# Designing a minibinder against the AbiEii toxin

The target is the bacterial nucleotidyl transferase AbiEii, the toxin of a type IV toxin-antitoxin system.

Target sequence: MWEKATAIHVFCLQERLRGDRFARHWHDVVRLDDAGFADKASADRQLANAVAKHKSMFFAEKAADRSPIDYAAAVNGNLVLTPSGEGLRALGEDYARMVDDGLLLGDSEPFEHLIERCTQIQAHANKSDASK

Starting binder sequence: GSFFEEMEEALRRVRENKKPVSEPGKFFSYFATEVDMKLDKYGDSALKTISSELLDRKEDAFLEAAKDGEALAALLAEFLDELRRRQ

Predicted structure:
Amino acid sequence: MWEKATAIHVFCLQERLRGDRFARHWHDVVRLDDAGFADKASADRQLANAVAKHKSMFFAEKAADRSPIDYAAAVNGNLVLTPSGEGLRALGEDYARMVDDGLLLGDSEPFEHLIERCTQIQAHANKSDASK
Amino acid sequence: GSFFEEMEEALRRVRENKKPVSEPGKFFSYFATEVDMKLDKYGDSALKTISSELLDRKEDAFLEAAKDGEALAALLAEFLDELRRRQ
Repeated sequence: MWEKATAIHVFCLQERLRGDRFARHWHDVVRLDDAGFADKASADRQLANAVAKHKSMFFAEKAADRSPIDYAAAVNGNLVLTPSGEGLRALGEDYARMVDDGLLLGDSEPFEHLIERCTQIQAHANKSDASK
Repeated sequence: GSFFEEMEEALRRVRENKKPVSEPGKFFSYFATEVDMKLDKYGDSALKTISSELLDRKEDAFLEAAKDGEALAALLAEFLDELRRRQ
């Protein structure tokens, strides 16, 4: 859960991503939440901090403004799972292609519902950050 | 940036660290996930398939190498070299 969530966080903070089938990661996070893994991950502070430490050591990234991405902040109340502006449009187009190509496991949902779910997951994770 | 440029930076950090990873059993899972998502970032589905196959075959070697920072760096370099050859 946290491995995908922190990678999505990086994608959202970077303005331009080149890739194919990115939207599957957002779909996967929503399906993990359907199975109750988002709540389990938010409660597991040892795992969250271990993922953040691992990524900080070996997979340092910079946001679009060239500031270092803070993985510890991402798992401690500052998670971003929804892109804005052009990134949101690009994600929606990618999602539509994946649905058309039959690449998503299970029933697909409208893109706006997928993003609403990601916003809810983000808000829940950030609310649960009280574990300092 | 490119996939290989980003992975060479990760290799450099492993070489500089030179210490065993704290959770070798989880290191492989984190690494495999990162490689998968970076190949999606660059849109290289063919290399992603090759990478997945190699990681499946090398899992035990990675778990053993994660106990020794120099062995891990050597294995990671070998993995990246093989990906370049099969590109």

All structures and outcomes here are computational predictions, assessed where the two proteins meet, and none is a measurement.

## Helix 2 and the loop before it

What does tyrosine in place of the binder's Lys41 do?

Prediction: The variant ranks far higher and becomes the parent, the design that receives further edits. Lysine touches only the target's Phe22, while tyrosine also reaches Phe11, Arg16 and Arg18. Removing a positive charge from this aromatic, arginine-lined patch may matter more than adding the ring.

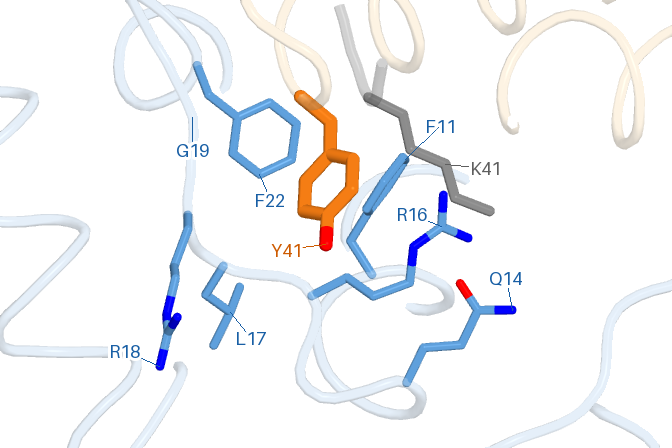
Tyrosine (orange) in place of binder Lys41 (gray), with target residues in blue, including Phe11, Arg16, Arg18 and Phe22. Throughout, dashed lines are the polar contacts of just the one model drawn; the text counts only contacts that most of the models share.

How does proline fare in place of Ser22, in the binder's loop?

Prediction: Computed affinity increases, and proline is carried forward. Serine only grazes the target's His54, whereas proline rests against Lys53 and Met57. The site may prefer a less polar residue, though these contacts need not be the cause.

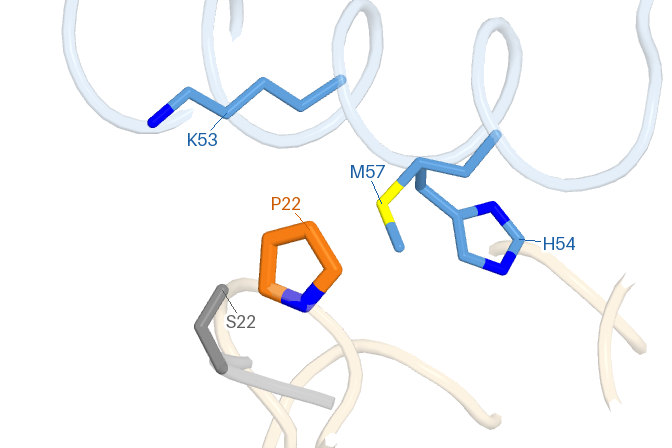
Proline in place of binder Ser22 near target Lys53, His54 and Met57, with the old binder overlaid on the new pose.

What about two edits in the binder's helix 2, valine in place of Lys26 and arginine in place of Lys38?

Prediction: The pair is predicted to be beneficial, and both join the parent. Valine keeps lysine's contact with the target's Leu47. Arginine retains the salt bridge to target Glu61 and adds contact with Phe11, still close to the like-charged Arg16. Neither edit can be credited alone.

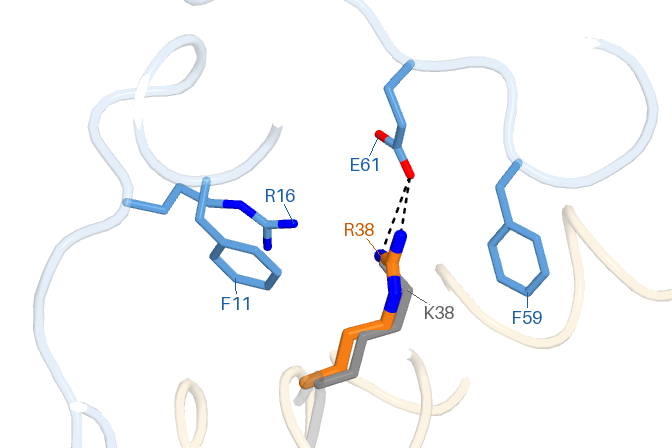
Arginine in place of binder Lys38, with target Phe11, Arg16, Phe59 and Glu61.

What happens with tyrosine in place of the binder's Phe27?

Prediction: The ranking hardly moves, so phenylalanine stays. Either ring lies against the target's Phe58, and the added hydroxyl finds no hydrogen-bond partner across the interface.

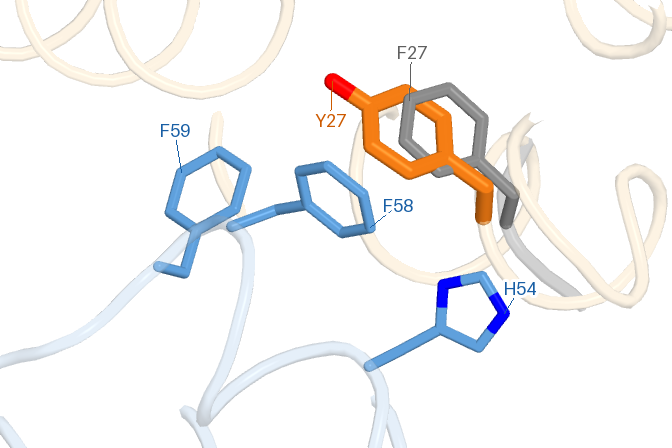
Tyrosine in place of binder Phe27, with target His54, Phe58 and Phe59.

How does isoleucine in place of the binder's Tyr30 compare?

Prediction: This variant outperforms the parent in silico and replaces it. Isoleucine preserves tyrosine's contacts with the target's Glu3, His54, Lys55 and Phe59 and adds Val51. A compact, branched hydrophobic side chain may fit against this target helix better than a long ring with a polar tip.

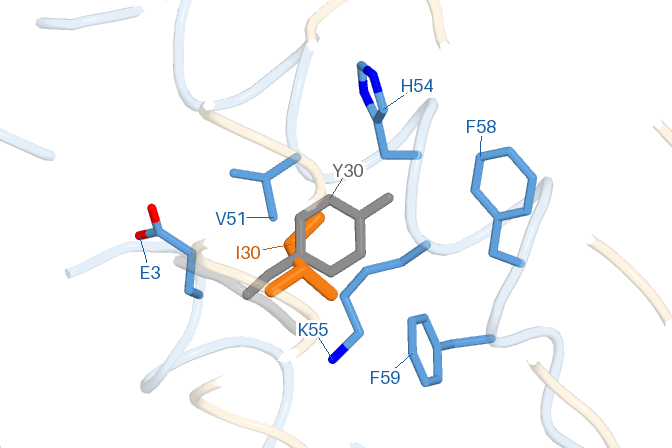
Isoleucine in place of binder Tyr30, with target Glu3, Val51, His54, Lys55 and Phe59.

## Around the target's Phe11 and first helix

What does alanine in place of the binder's Tyr41 do?

Prediction: The edit is predicted to be neutral, and the parent keeps tyrosine. Alanine gives up the target's Arg16 and Arg18 but still touches Phe11 and Phe22. The ring looks dispensable, which suggests that the earlier large gain comes mostly from removing lysine.

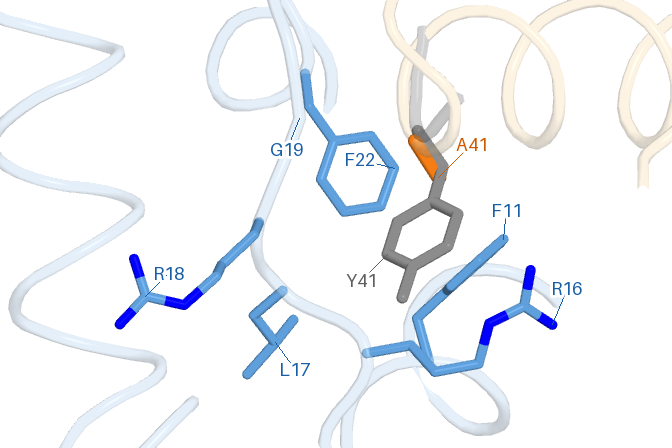
Alanine in place of binder Tyr41, with target Phe11, Arg16, Arg18 and Phe22.

And glutamate in place of the binder's Met37?

Prediction: This is predicted to weaken binding, so methionine remains. Methionine nestles among the target's Ala7, Ile8, Phe11, Phe22 and His25. Glutamate keeps only His25 from that set and forms a salt bridge with target Lys4. The ion pair probably cannot repay the lost hydrophobic packing and the cost of drawing a charge out of water.

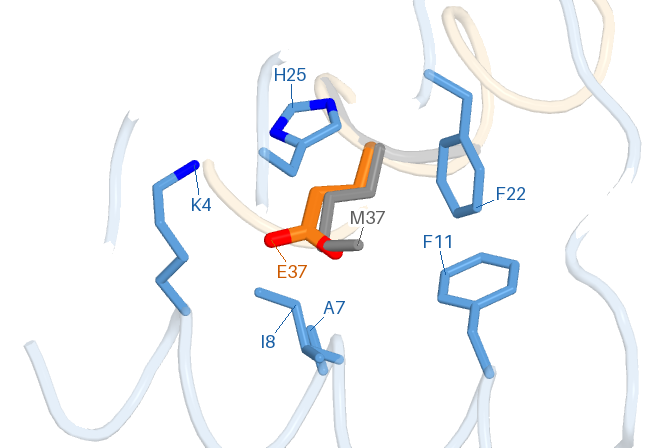
Glutamate in place of binder Met37, with target Lys4, Ala7, Ile8, Phe11, Phe22 and His25.

What follows from valine in place of the binder's Ser29?

Prediction: Modelled affinity is essentially unchanged, and serine is retained. Valine loses serine's hydrogen bond to the target's Glu3 but stays in contact with it. That bond seems to contribute little, perhaps because water can stand in for the hydroxyl.

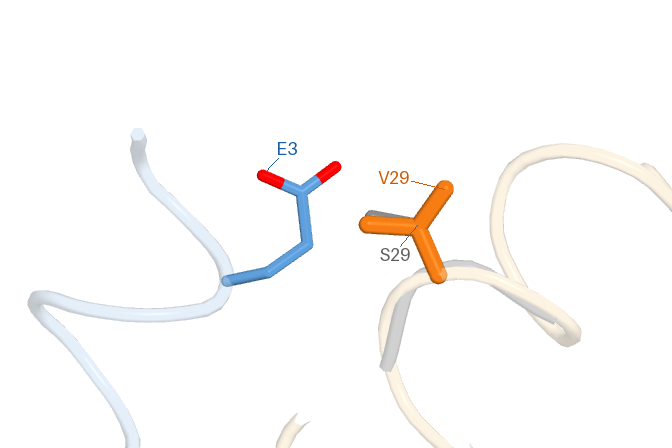
Valine in place of binder Ser29, beside target Glu3.

What about lysine in place of the binder's Arg38?

Prediction: The variant ranks level with the parent, which keeps arginine. Both residues form a salt bridge with the target's Glu61 and sit near Arg16, and here lysine also touches Phe11. Either positive side chain seems to serve. This hints that binder Val26 drove the paired gain, although that edit is never tested alone.

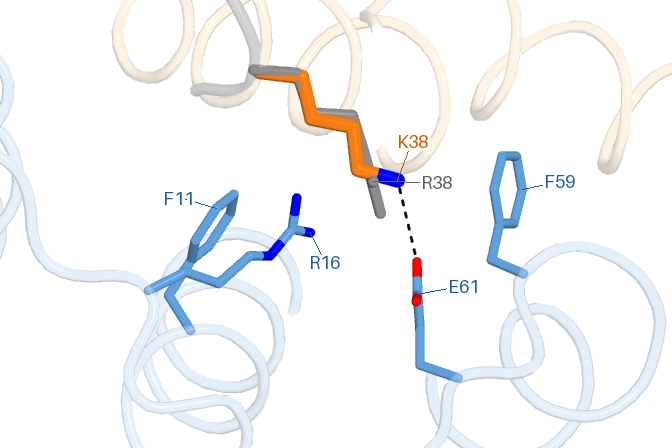
Lysine in place of binder Arg38, with target Phe11, Arg16, Phe59 and Glu61.

How does proline fare in place of the binder's Thr33?

Prediction: The variant underperforms in silico and is set aside. Threonine leans on the target's Glu3, which proline scarcely reaches. Proline also lacks the backbone amide hydrogen that a helix relies on, so it may disturb helix 2, which carries much of the interface.

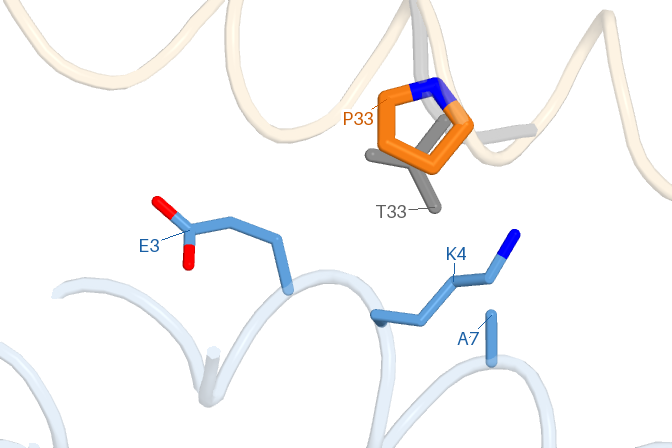
Proline in place of binder Thr33, with target Glu3, Lys4 and Ala7.

## The binder's loop and the pocket at position 37

What happens with tryptophan in place of the binder's Pro22?

Prediction: The effect is predicted to be neutral, and proline stays. Tryptophan covers the target's Lys53, His54 and Met57, as proline does, and extends to Phe58. The extra surface brings no evident advantage.

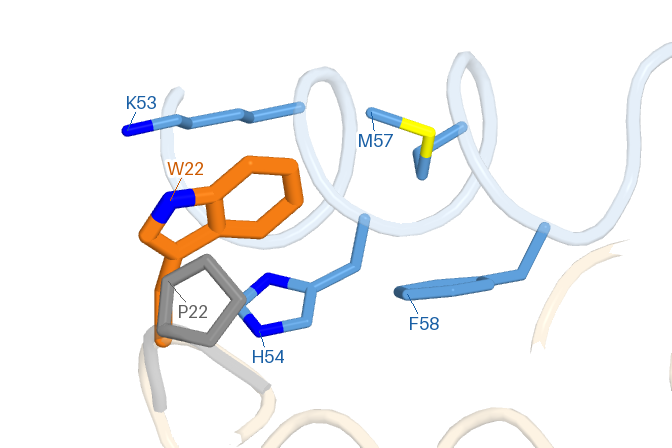
Tryptophan in place of binder Pro22, with target Lys53, His54, Met57 and Phe58.

Next door, what does phenylalanine in place of the binder's Glu23 do?

Prediction: Computed affinity holds steady, leaving the parent as it is. Both residues touch the target's His54 and make a backbone hydrogen bond to it, while the ring adds contact with Ala50. An interaction made through the backbone may explain why such different side chains are tolerated.

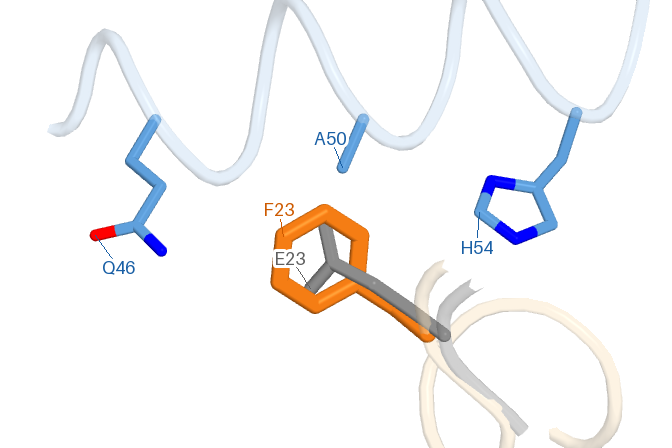
Phenylalanine in place of binder Glu23, with target Gln46, Ala50 and His54.

How does phenylalanine in place of the binder's Met37 compare?

Prediction: The two rank about equally, and methionine is kept. The ring meets the same target residues, Ala7, Ile8, Phe11, Phe22 and His25, plus Lys4. Taken with the glutamate variant, this suggests that the pocket needs hydrophobic filling but accepts more than one shape.

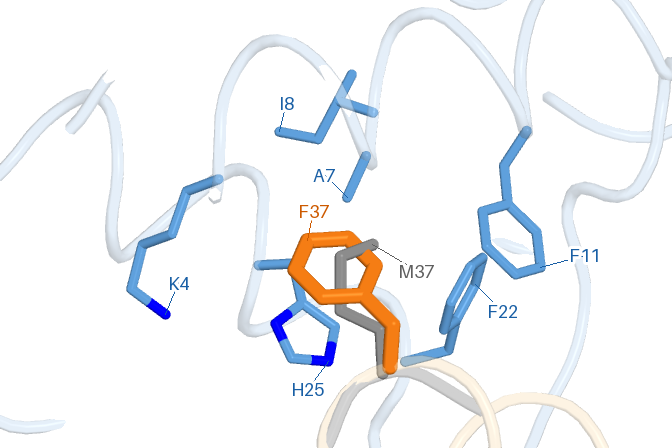
Phenylalanine in place of binder Met37, with target Lys4, Ala7, Ile8, Phe11, Phe22 and His25.

And alanine in place of the binder's Pro22?

Prediction: The variant matches the parent in silico and is not carried forward. Alanine loses proline's contacts with the target's Lys53 and Met57 and only brushes His54. That packing therefore seems optional, and the contacts do not explain proline's advantage over serine.

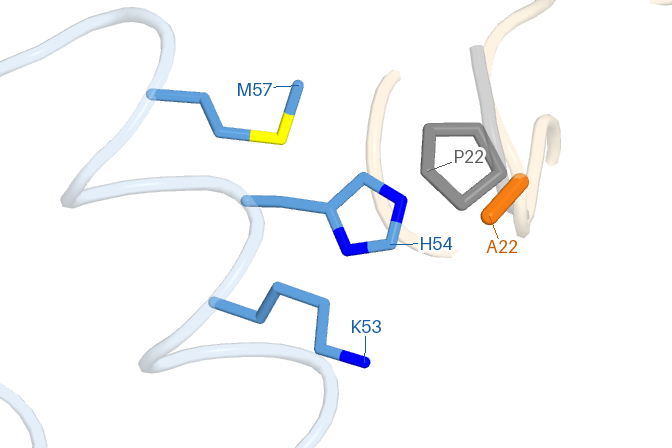
Alanine in place of binder Pro22, with target Lys53, His54 and Met57.

## Beside the target's Phe58 and Arg16

What follows from tryptophan in place of Asn17, in the binder's helix 1?

Prediction: Expected affinity is much the same, so asparagine remains. It already touches the target's Phe58, and tryptophan adds Met57. With binder Arg13, Val14, Val21 and Phe27 also gathered around target Phe58, more bulk may have little to offer.

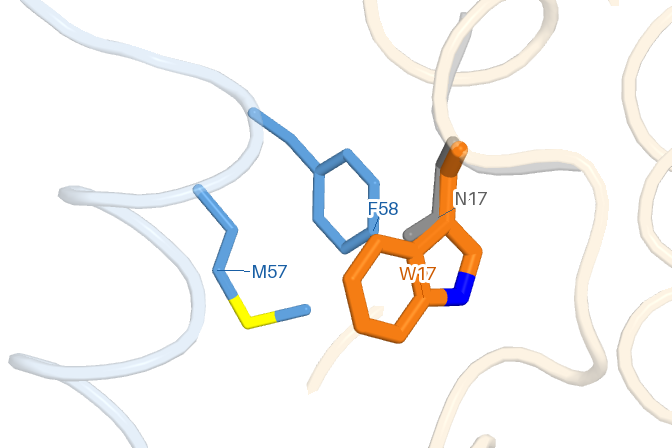
Tryptophan in place of binder Asn17, with target Met57 and Phe58.

What does arginine in place of the binder's Tyr42 do?

Prediction: The edit is predicted to be neutral, and tyrosine stays. A hydrogen bond to the target's Arg16 gives way to two positive charges close together, while binder Tyr41 gains contact with target Leu17. The contacts do not clearly explain why this goes unpenalized.

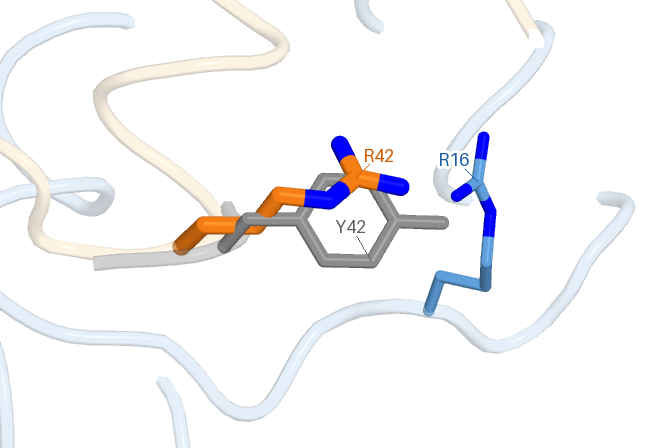
Arginine in place of binder Tyr42, beside target Arg16.

## The interface as a whole

The best design ranks far higher than the start and has a confidently predicted interface. It carries proline in place of Ser22, valine in place of Lys26, isoleucine in place of Tyr30, arginine in place of Lys38 and tyrosine in place of Lys41.

Final binder sequence: GSFFEEMEEALRRVRENKKPVPEPGVFFSIFATEVDMRLDYYGDSALKTISSELLDRKEDAFLEAAKDGEALAALLAEFLDELRRRQ

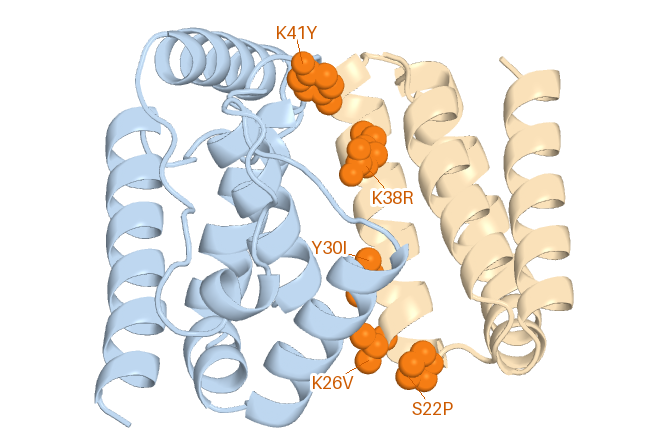
The final complex, with the target pale blue, the binder pale orange and side chains that differ from the start as orange spheres.

The predictions favor a binder that presents hydrophobic side chains along helix 2. Position 37 suits methionine or phenylalanine, filling the pocket by the target's Phe11 and Phe22. Position 30 prefers isoleucine to tyrosine against target Val51 and His54, which binder Val26 also touches. Position 41 does well with an uncharged residue, large or small. Helix 1, the loop and an aromatic ring at binder position 27 help cover the target's Phe58 and Phe59.

Around this core, the models pair opposite charges. Lysine or arginine at binder position 38 meets target Glu61. Binder Glu34 pairs with target Lys55, and binder Asp36 and Asp40 with target Arg24, though no variant tests these acidic residues. In the binder's loop, position 22 accepts proline, alanine or tryptophan, with proline ranking above serine.

The predictions argue against lysine at binder position 41, glutamate at 37 and proline within the helix at 33. Larger rings at 17, 22 and 23 touch more of the target without raising predicted affinity.